A proline on a strand near the target's N-terminus lies between aromatic rings of the starting nanobody. The target is toluene monooxygenase from Actinomycetota, and the sequence used may be just one domain of it.

Target sequence: MALMPVQGQVLGDFVINLVPIDSEDSMDVVAEKIAYHSVNRRVAKQDKPLRVRHHGHVLPRDATAESAGVGALDYLEAFYSDGAP

Starting nanobody: QVQLVESGGGLVQPGGSLRLSCAASGFTISTGPDTFAGWFRQAPGQGLEAVAAIDYNGAEKYYADSVKGRFTISRDNSKNTLYLQMNSLRAEDTAVYYCAAEVTYEDDDDDGYYYWGQGTLVTVSS

The predicted pose of the binder on its target:
């Protein structure tokens, strides 16, 4: 498994980062990797789950990058969710 | 002072070539083993789009589908510089091009801040 870069941004941040992810990472893991560069920096941490949006759709938390069809340099938005998947 | 400075933009005809450079000062471009540096672009009226990314030693390179086979990212760590070779340019490649890199300072608790250059305009027009 090789790392691949995605464009990661936390909702509420204006910074987009090149975030390395593994094809087998779950969306929970991907969200944490995206959050590493933004949360407790420009975006406050919240006591809510982070979810990942890809191509306008919120991905299941247990989906892997591979199973969800996430490709290199795709844009992924991590956001604190108040609702169901 | 930490800076990324892009250069090499300009006006070029369709089918032409340009080479962009991004020189870093005040820090070393994305040298952590799990880091990427890259090029982004923003066309008039469009959002920001990743164009290419390269890992810390240049072993792995990634490209947006729209530029595969035409653009080549590279880096020269001895010069702390990132490059984008753009061949077979098309009108739709017209954009401001930005380089971006993570600052990884080796003091403990480094802040993984992501820095962006000021941008260099590439115009592809007949």
């Amino acid at each position: 498994m090789a790392l691949m870069p995605v464009q990661g941004q936390v909702l509420g941040d204006f910074v987009i980062n090149l975030v390395p992810i593994d094809s087998e990472d779950s969306m929970d893991v991907v969200a944490e990797k995206i959050a590493y560069h933004s949360v407790n920096r420009r975006v406050a941490k919240q006591d809510k789950p982070l979810r990942v949006r890809h191509h306008g759709h919120v991905l299941p938390r247990d989906a892997t990058a591979e199973s969800a069809g996430v490709g290199a340099l795709d844009y992924l938005e991590a956001f604190y969710s108040d609702g169901a998947p | 002072q930490v800076q990324l400075v892009e250069s090499g933009g300009g006006l070029v005809q369709p089918g032409g070539s340009l080479r962009l450079s991004c020189a870093a000062s005040g820090f070393t471009i994305s040298t952590g083993p799990d880091t990427f540096a890259g090029w982004f672009r923003q066309a008039p009226g469009q959002g920001l789009e990743a164009v290419a990314a390269i890992d810390y030693n240049g072993a792995e390179k990634y490209y947006a589908d729209s530029v595969k086979g035409r653009f080549t990212i590279s880096r020269d760590n001895s010069k702390n510089t990132l490059y984008l070779q753009m061949n077979s340019l098309r009108a739709e490649d017209t954009a401001v091009y930005y380089c971006a890199a993570e600052v990884t300072y080796e003091d403990d608790d480094d802040d993984g801040y992501y820095y962006w250059g000021q941008g260099t305009l590439v115009t592809v027009s007949s």

That proline, Pro5, belongs to a largely hydrophobic target surface that includes Leu3, Met4, Ile16, Leu18, Pro20, Ala72 and Leu73. The site also takes in the more polar Gln7, Asn17, Tyr36, His37 and Arg41. All structures and effects described here are model predictions, untested by experiment.

Residues are numbered sequentially along each chain, not by an antibody scheme. Mutations are always in the nanobody, and each mutant is compared with the parent, the best design up to that point.

## Mutant 1: G38V and Y114Q

In the starting nanobody, Gly38 of CDR1 grazes target Leu18, and Tyr114 of CDR3 rests against target Asn17 and Leu18. With G38V and Y114Q, it is predicted to bind far more weakly. No reliable pose emerges, so the cause is uncertain: valine may crowd the interface, or glutamine may be a poor substitute for a flat ring.

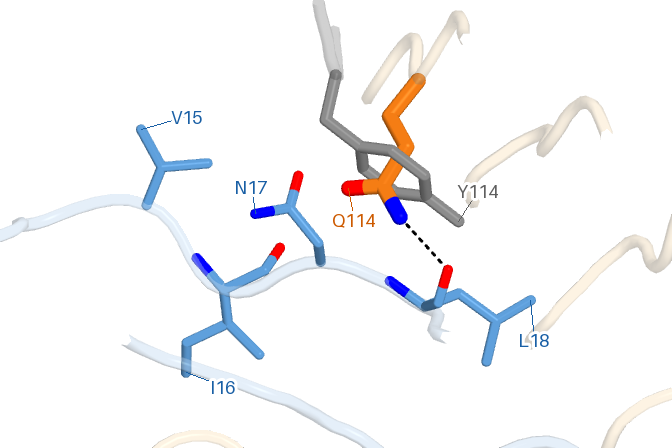
Y114Q beside target Val15 to Leu18, with the old side chain in gray, the new one in orange and target residues in blue. In every panel, a dashed line is a polar contact in that particular model; the description keeps to bonds found in a majority of the models.

## Mutant 2: G38R and Y114W

G38R and Y114W enlarge the same two residues beside target Leu18. Predicted binding is again much weaker, and the complex cannot be placed with confidence. Tryptophan keeps position 114 aromatic, so suspicion falls on the long, charged arginine next to a leucine, although the larger ring may also fit badly.

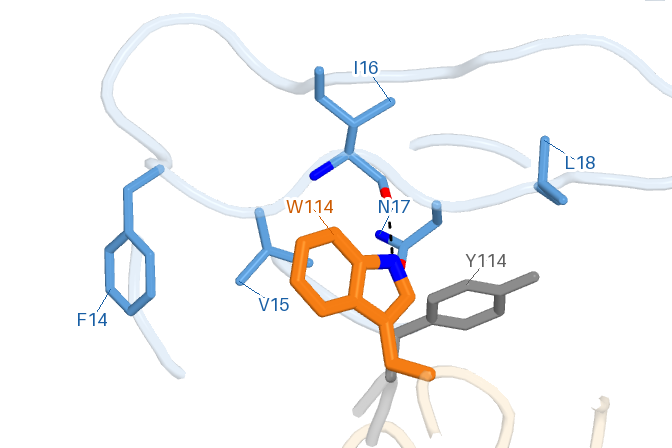
Y114W with target residues Phe14 to Leu18.

## Mutant 3: F36N and Y113L

F36N replaces the CDR1 ring covering target Met4, Pro5 and Pro20, while Y113L changes a CDR3 residue that only brushes target Arg41. The pair is expected to hurt badly. There is no dependable pose, but a small polar amide probably cannot cover the hydrophobic patch as phenylalanine does.

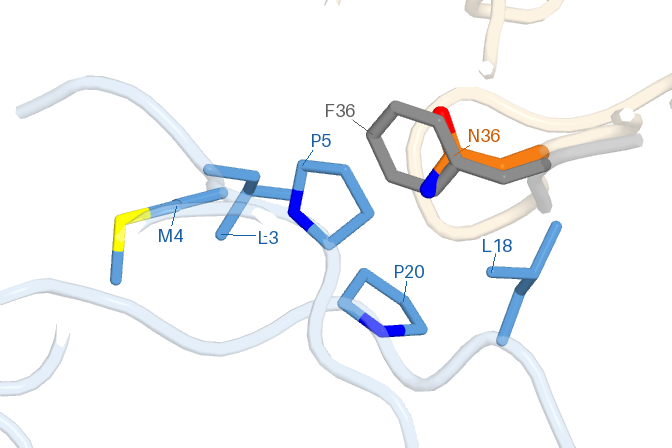
F36N among target Leu3, Met4, Pro5, Leu18 and Pro20.

## Mutant 4: A59V and Y105G

A59V in CDR2 and Y105G in CDR3 alter residues with no lasting contact with the target. Predicted binding is essentially unchanged, and the parent is kept. Neither new residue engages the target, which may be why even the loss of a whole ring is tolerated.

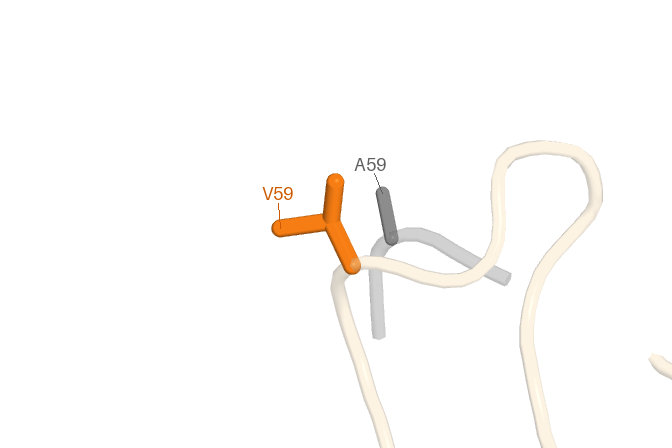
A59V, with no target residue near enough to draw.

## Mutant 5: F36I, G38Y and Y62M

F36I removes the ring over the target's prolines, and G38Y adds one beside target Leu18. Y62M replaces a CDR2 tyrosine that lies against target Met4, Pro5, Ala72 and Leu73 and hydrogen-bonds to the Leu3 backbone. This mutant is predicted to bind far more weakly, and its pose is unresolved. Hydrophobic side chains without rings may be insufficient at 36 and 62, but bulk at 38 could equally explain the result.

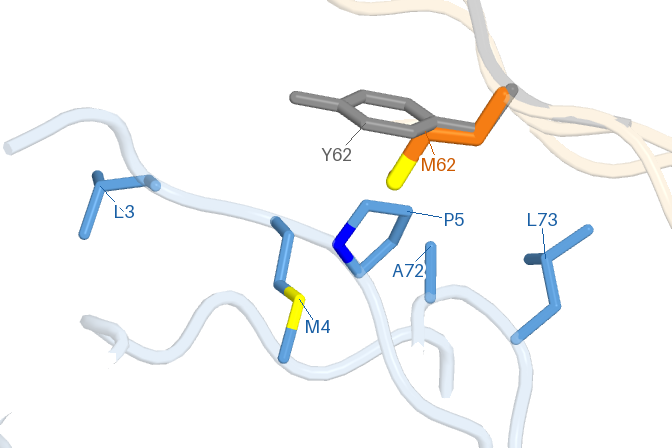
Y62M laid onto the parent's pose, with target Leu3, Met4, Pro5, Ala72 and Leu73.

## Mutant 6: F36Y and Y114V

F36Y adds a hydroxyl to the ring on target Met4, Pro5 and Pro20, and Y114V shortens the side chain on target Asn17 and Leu18. Together they are expected to hurt. No trustworthy pose is available. Burying a hydroxyl may be costly, and valine may cover too little of the target strand.

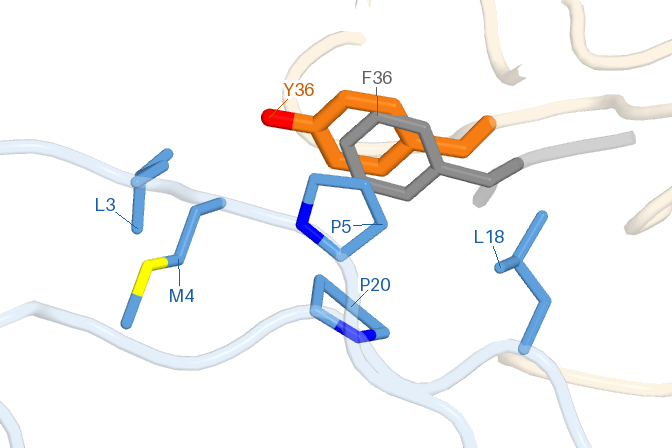
F36Y near target Leu3, Met4, Pro5, Leu18 and Pro20.

## Mutant 7: F36D and Y62I

F36D and Y62I replace both rings flanking target Pro5. The prediction is for much weaker binding, with no well-defined complex. Aspartate would have to shed water against a nonpolar surface, and branched isoleucine probably lacks the reach of tyrosine.

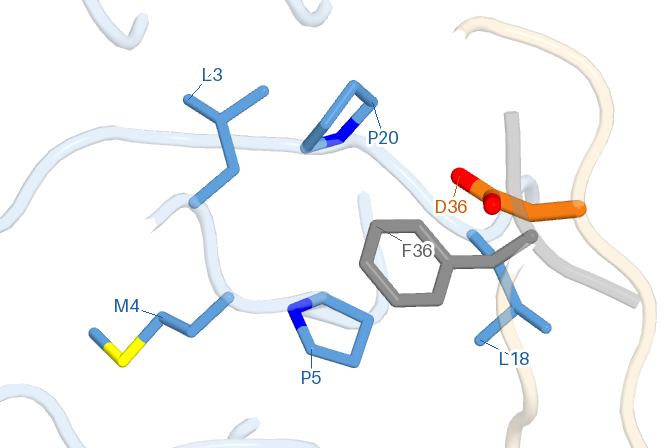
F36D overlaid on the parent's pose, with target Leu3, Met4, Pro5, Leu18 and Pro20.

## Mutant 8: Y62W, E102N and Y114F

Y62W enlarges the ring that hydrogen-bonds to target Leu3, E102N neutralizes a CDR3 residue with no steady contact, and Y114F removes the hydroxyl near target Asn17 and Leu18. This mutant is predicted to bind more tightly and becomes the parent.

Trp62 loses the hydrogen bond but still meets target Met4, Pro5, Ala72 and Leu73. Phe114 keeps its neighbors, and Asn102 just reaches target Leu18. Ring packing seems to matter more than the hydroxyls, though no single mutation can be credited.

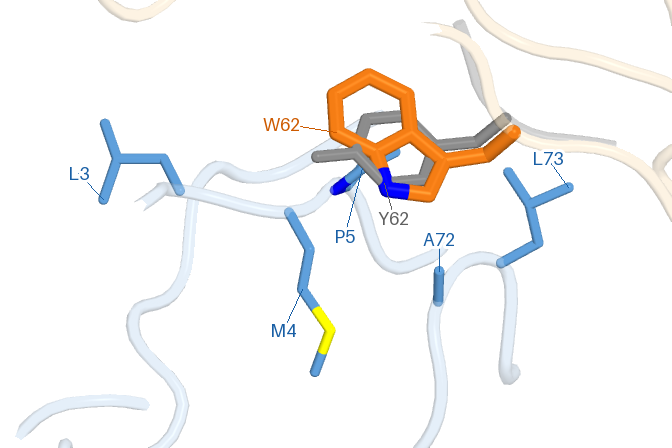
Y62W against target Leu3, Met4, Pro5, Ala72 and Leu73.

## Mutant 9: G112E and F114Y

G112E puts an acid where CDR3 skims target His37, and F114Y restores the hydroxyl by target Asn17 and Leu18. Weaker binding is predicted. Glu112 now leans on target His37 and Tyr114 retains the ring's contacts, but binder Tyr113 loses its packing against target Arg41. That loss, the hydroxyl, or both may outweigh the new contact.

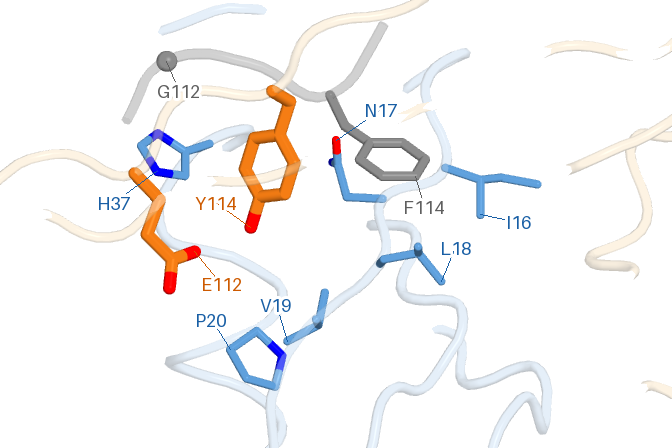
F114Y and G112E with target Ile16 to Pro20 and His37.

## Mutant 10: W62Y and F114Y

W62Y and F114Y return the rings on target Pro5 and Leu18 to tyrosine, leaving only Asn102 different from the start. The reversion is expected to hurt. Yet Tyr62 and Tyr114 both gain hydrogen bonds, to the target backbone at Leu3 and Leu18 respectively. At least one of the parent's rings is therefore preferred, perhaps because such bonds do not repay the cost of taking a hydroxyl out of water.

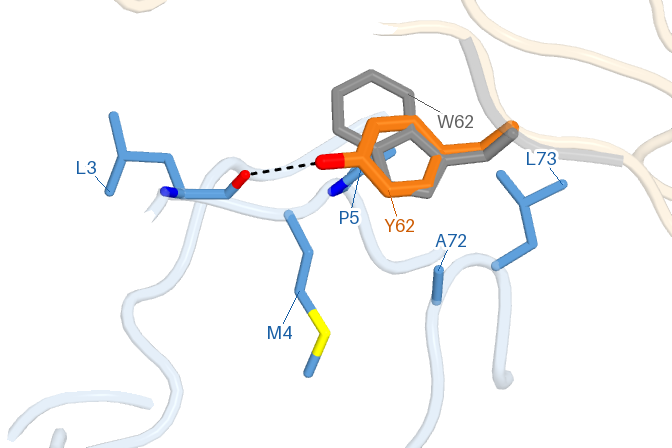
W62Y beside target Leu3, Met4, Pro5, Ala72 and Leu73.

## Mutant 11: G38L and D110N

G38L adds bulk next to target Leu18, and D110N neutralizes a CDR3 residue in glancing contact with target His37 and Arg41. The mutant is predicted to bind far more weakly and has no reliable pose. Since the change at 110 is mild and peripheral, lack of room at 38 is the likelier cause.

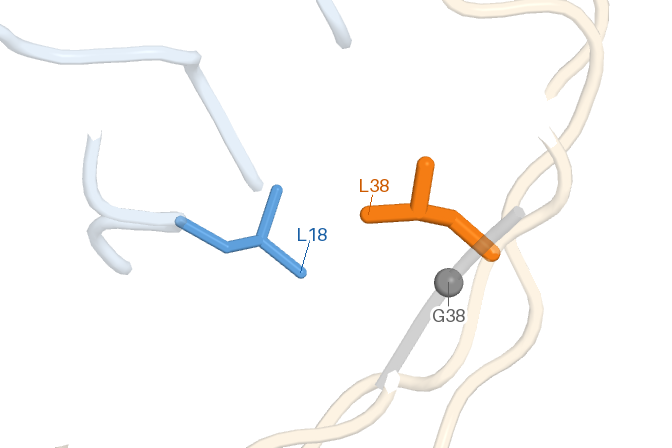
G38L next to target Leu18.

## Mutant 12: Y113K and F114L

In the parent, Tyr113 lies against target His37 and Arg41 and hydrogen-bonds to the arginine, while Phe114 covers target Asn17 and Leu18. Y113K and F114L together are expected to hurt. Leu114 keeps those neighbors and adds a backbone hydrogen bond to target Asn17, but Lys113 only grazes that asparagine. Its positive charge may keep it away from target Arg41.

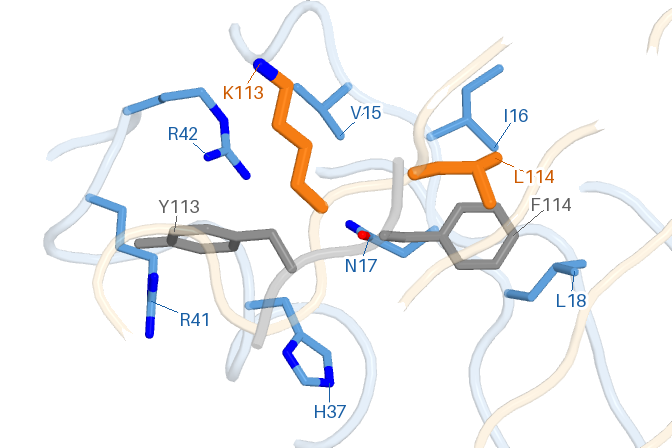
F114L and Y113K with target Val15 to Leu18, His37, Arg41 and Arg42.

## Mutant 13: G38Y and A53Y

G38Y and A53Y put large rings at two small positions, one near target Leu18 and the other, in CDR2, against target Pro5. Predicted binding falls sharply, and no convincing pose is found. These positions probably need to stay small for the surrounding side chains to reach the target.

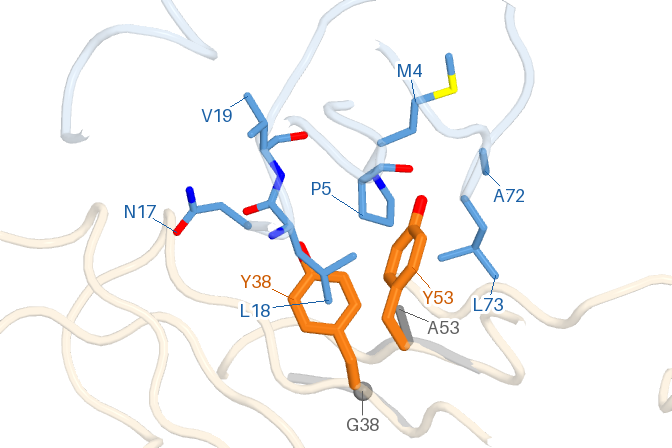
A53Y and G38Y laid onto the parent's pose, near target Met4, Pro5, Leu18 and Leu73.

## Mutant 14: N102D and G112L

N102D adds a charge at a residue just touching target Leu18, and G112L gives a side chain to the glycine near target His37. The combination is expected to help, and both mutations pass into the new parent.

Asp102 has no steady target contact, while the Leu112 backbone hydrogen-bonds to target His37. Leucine may favor a loop shape that presents this backbone. Simply replacing glycine may not suffice, given the earlier Glu112 mutant, and Asp102 could also contribute.

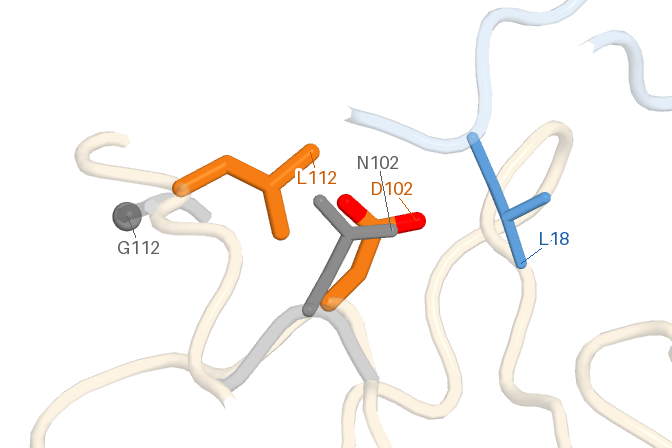
G112L and N102D with target Leu18.

## Mutant 15: A37V and F114M

A37V enlarges a CDR1 residue that brushes target Leu18, and F114M replaces the ring now spanning target Ile16, Asn17 and Leu18. The result is predicted to bind much more weakly.

Val37 makes no steady contact, and Met114 no longer reaches target Ile16. Binder Asp34, Ala53 and Trp116 lose their respective interactions with target Leu3, Pro5 and the Ile16 backbone, though binder Asp111 gains a salt bridge to target Arg41. Such scattered losses suggest that the whole nanobody sits differently.

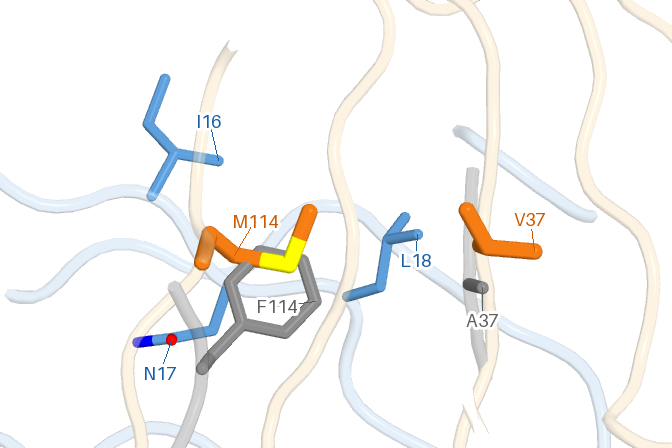
F114M and A37V beside target Ile16, Asn17 and Leu18.

## Mutant 16: W62Y, Y105P and D109P

W62Y changes the ring on target Met4, Pro5, Ala72 and Leu73, while Y105P and D109P alter CDR3 residues without steady contacts. Binding is predicted to weaken. Tyr62 regains its bond to target Leu3, the prolines stay off the target, and binder Asp102 and Phe114 newly engage target His37. These gains do not explain the outcome, which may reflect the tyrosine or strain in the loop.

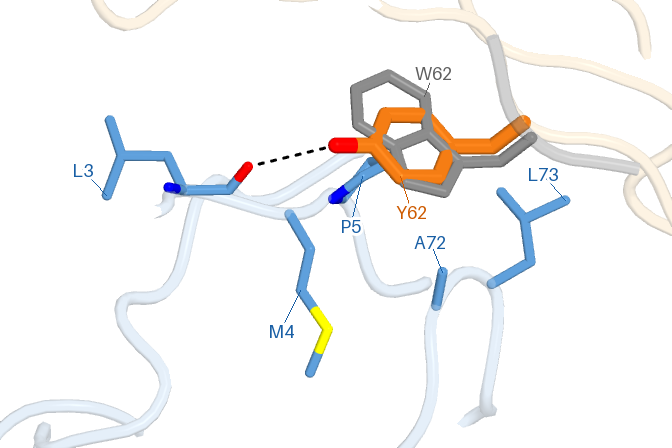
W62Y with target Leu3, Met4, Pro5, Ala72 and Leu73.

## Mutant 17: D55N and W62F

D55N neutralizes a CDR2 residue with no steady contact, and W62F shrinks the ring on target Met4, Pro5, Ala72 and Leu73. Predicted to bind more tightly, this mutant takes over as the parent.

Phe62 keeps the same neighbors, and Asn55 stays off the target. In CDR3, Asp102 gains a hydrogen bond to target His37, and the Leu112 backbone bonds to target Tyr36 and Arg41. A compact nonpolar ring may let the nanobody settle more closely, although the lost charge could matter too.

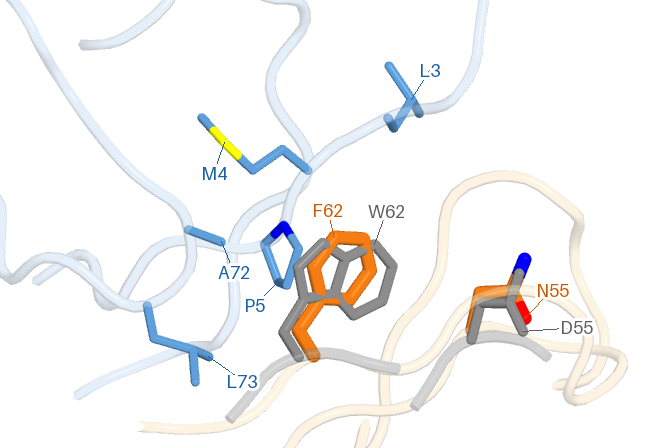
W62F and D55N with target Leu3, Met4, Pro5, Ala72 and Leu73.

## Mutant 18: G38L, F62M and Y113H

G38L adds a side chain beside target Leu18, F62M removes a ring from target Pro5 and its neighbors, and Y113H shrinks the ring on target Arg41. These mutations are expected to hurt severely, and the pose is undetermined. Crowding at 38 would fit every mutant that replaces this glycine, though none changes it alone.

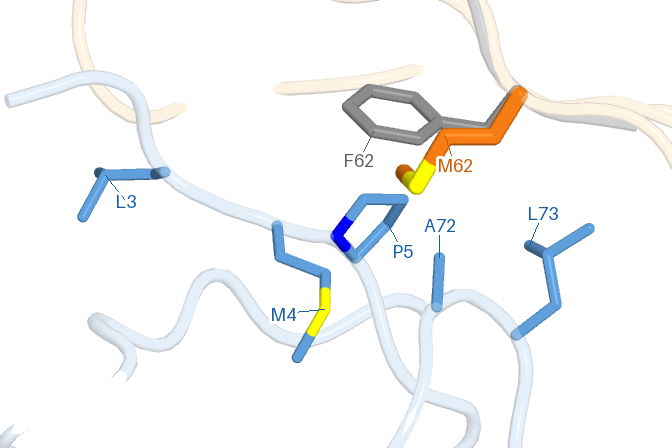
F62M overlaid on the parent's pose, with target Leu3, Met4, Pro5, Ala72 and Leu73.

## Mutant 19: L112I and Y113D

L112I alters the residue that rests on target Tyr36 and bonds through its backbone to Tyr36 and Arg41. Y113D replaces the ring against that arginine with an acid. Far weaker binding is predicted.

Asp113 touches target His37 and forms salt bridges with Arg41 and Arg42, but Ile112 merely grazes the histidine. Binder Asp102 and Phe114 lose target His37, and binder Trp116 loses its bond to target Ile16. The new charge pairs apparently cannot make up for a displaced CDR3.

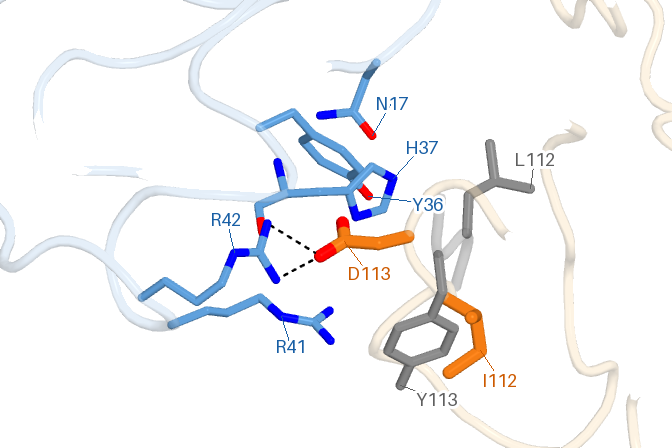
Y113D and L112I with target Asn17, Tyr36, His37, Arg41 and Arg42.

## The resulting design

Mutant 17 is the best overall, differing from the start by D55N, Y62F, E102D, G112L and Y114F. It is predicted to bind far more tightly than the starting nanobody, with moderate confidence in the modelled interface.

Final sequence: QVQLVESGGGLVQPGGSLRLSCAASGFTISTGPDTFAGWFRQAPGQGLEAVAAINYNGAEKFYADSVKGRFTISRDNSKNTLYLQMNSLRAEDTAVYYCAADVTYEDDDDDLYFYWGQGTLVTVSS

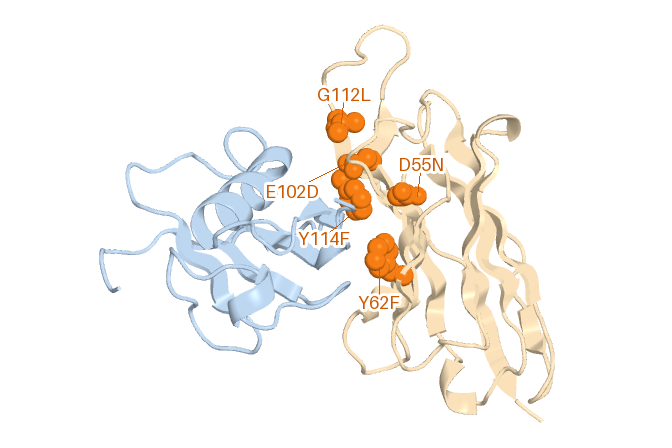
The whole final complex, with the target in pale blue, the binder in pale orange and side chains that differ from the start as orange spheres.

## What this target wants

The predictions favor nonpolar aromatic rings on the target's hydrophobic face: binder Phe36 over target Met4, Pro5, Leu18 and Pro20, binder Phe62 against target Met4, Pro5, Ala72 and Leu73, and binder Phe114 along target Ile16 to Leu18. Binder Asp34, Phe40, Ala50 and Trp116 complete this surface but are never varied.

At the polar edge, they favor a CDR3 with Asp102 bonding to target His37, Leu112 offering its backbone to target Tyr36 and Arg41, and Tyr113 lying against that arginine.

Because mutations always come in groups, each positional preference is an inference. With that limit, the predictions favor keeping binder Ala37, Gly38 and Ala53 small. They argue against removing the rings at 36, 62, 113 and 114, against polar groups at 36, and against gaining a hydrogen bond or salt bridge at the expense of the surrounding fit.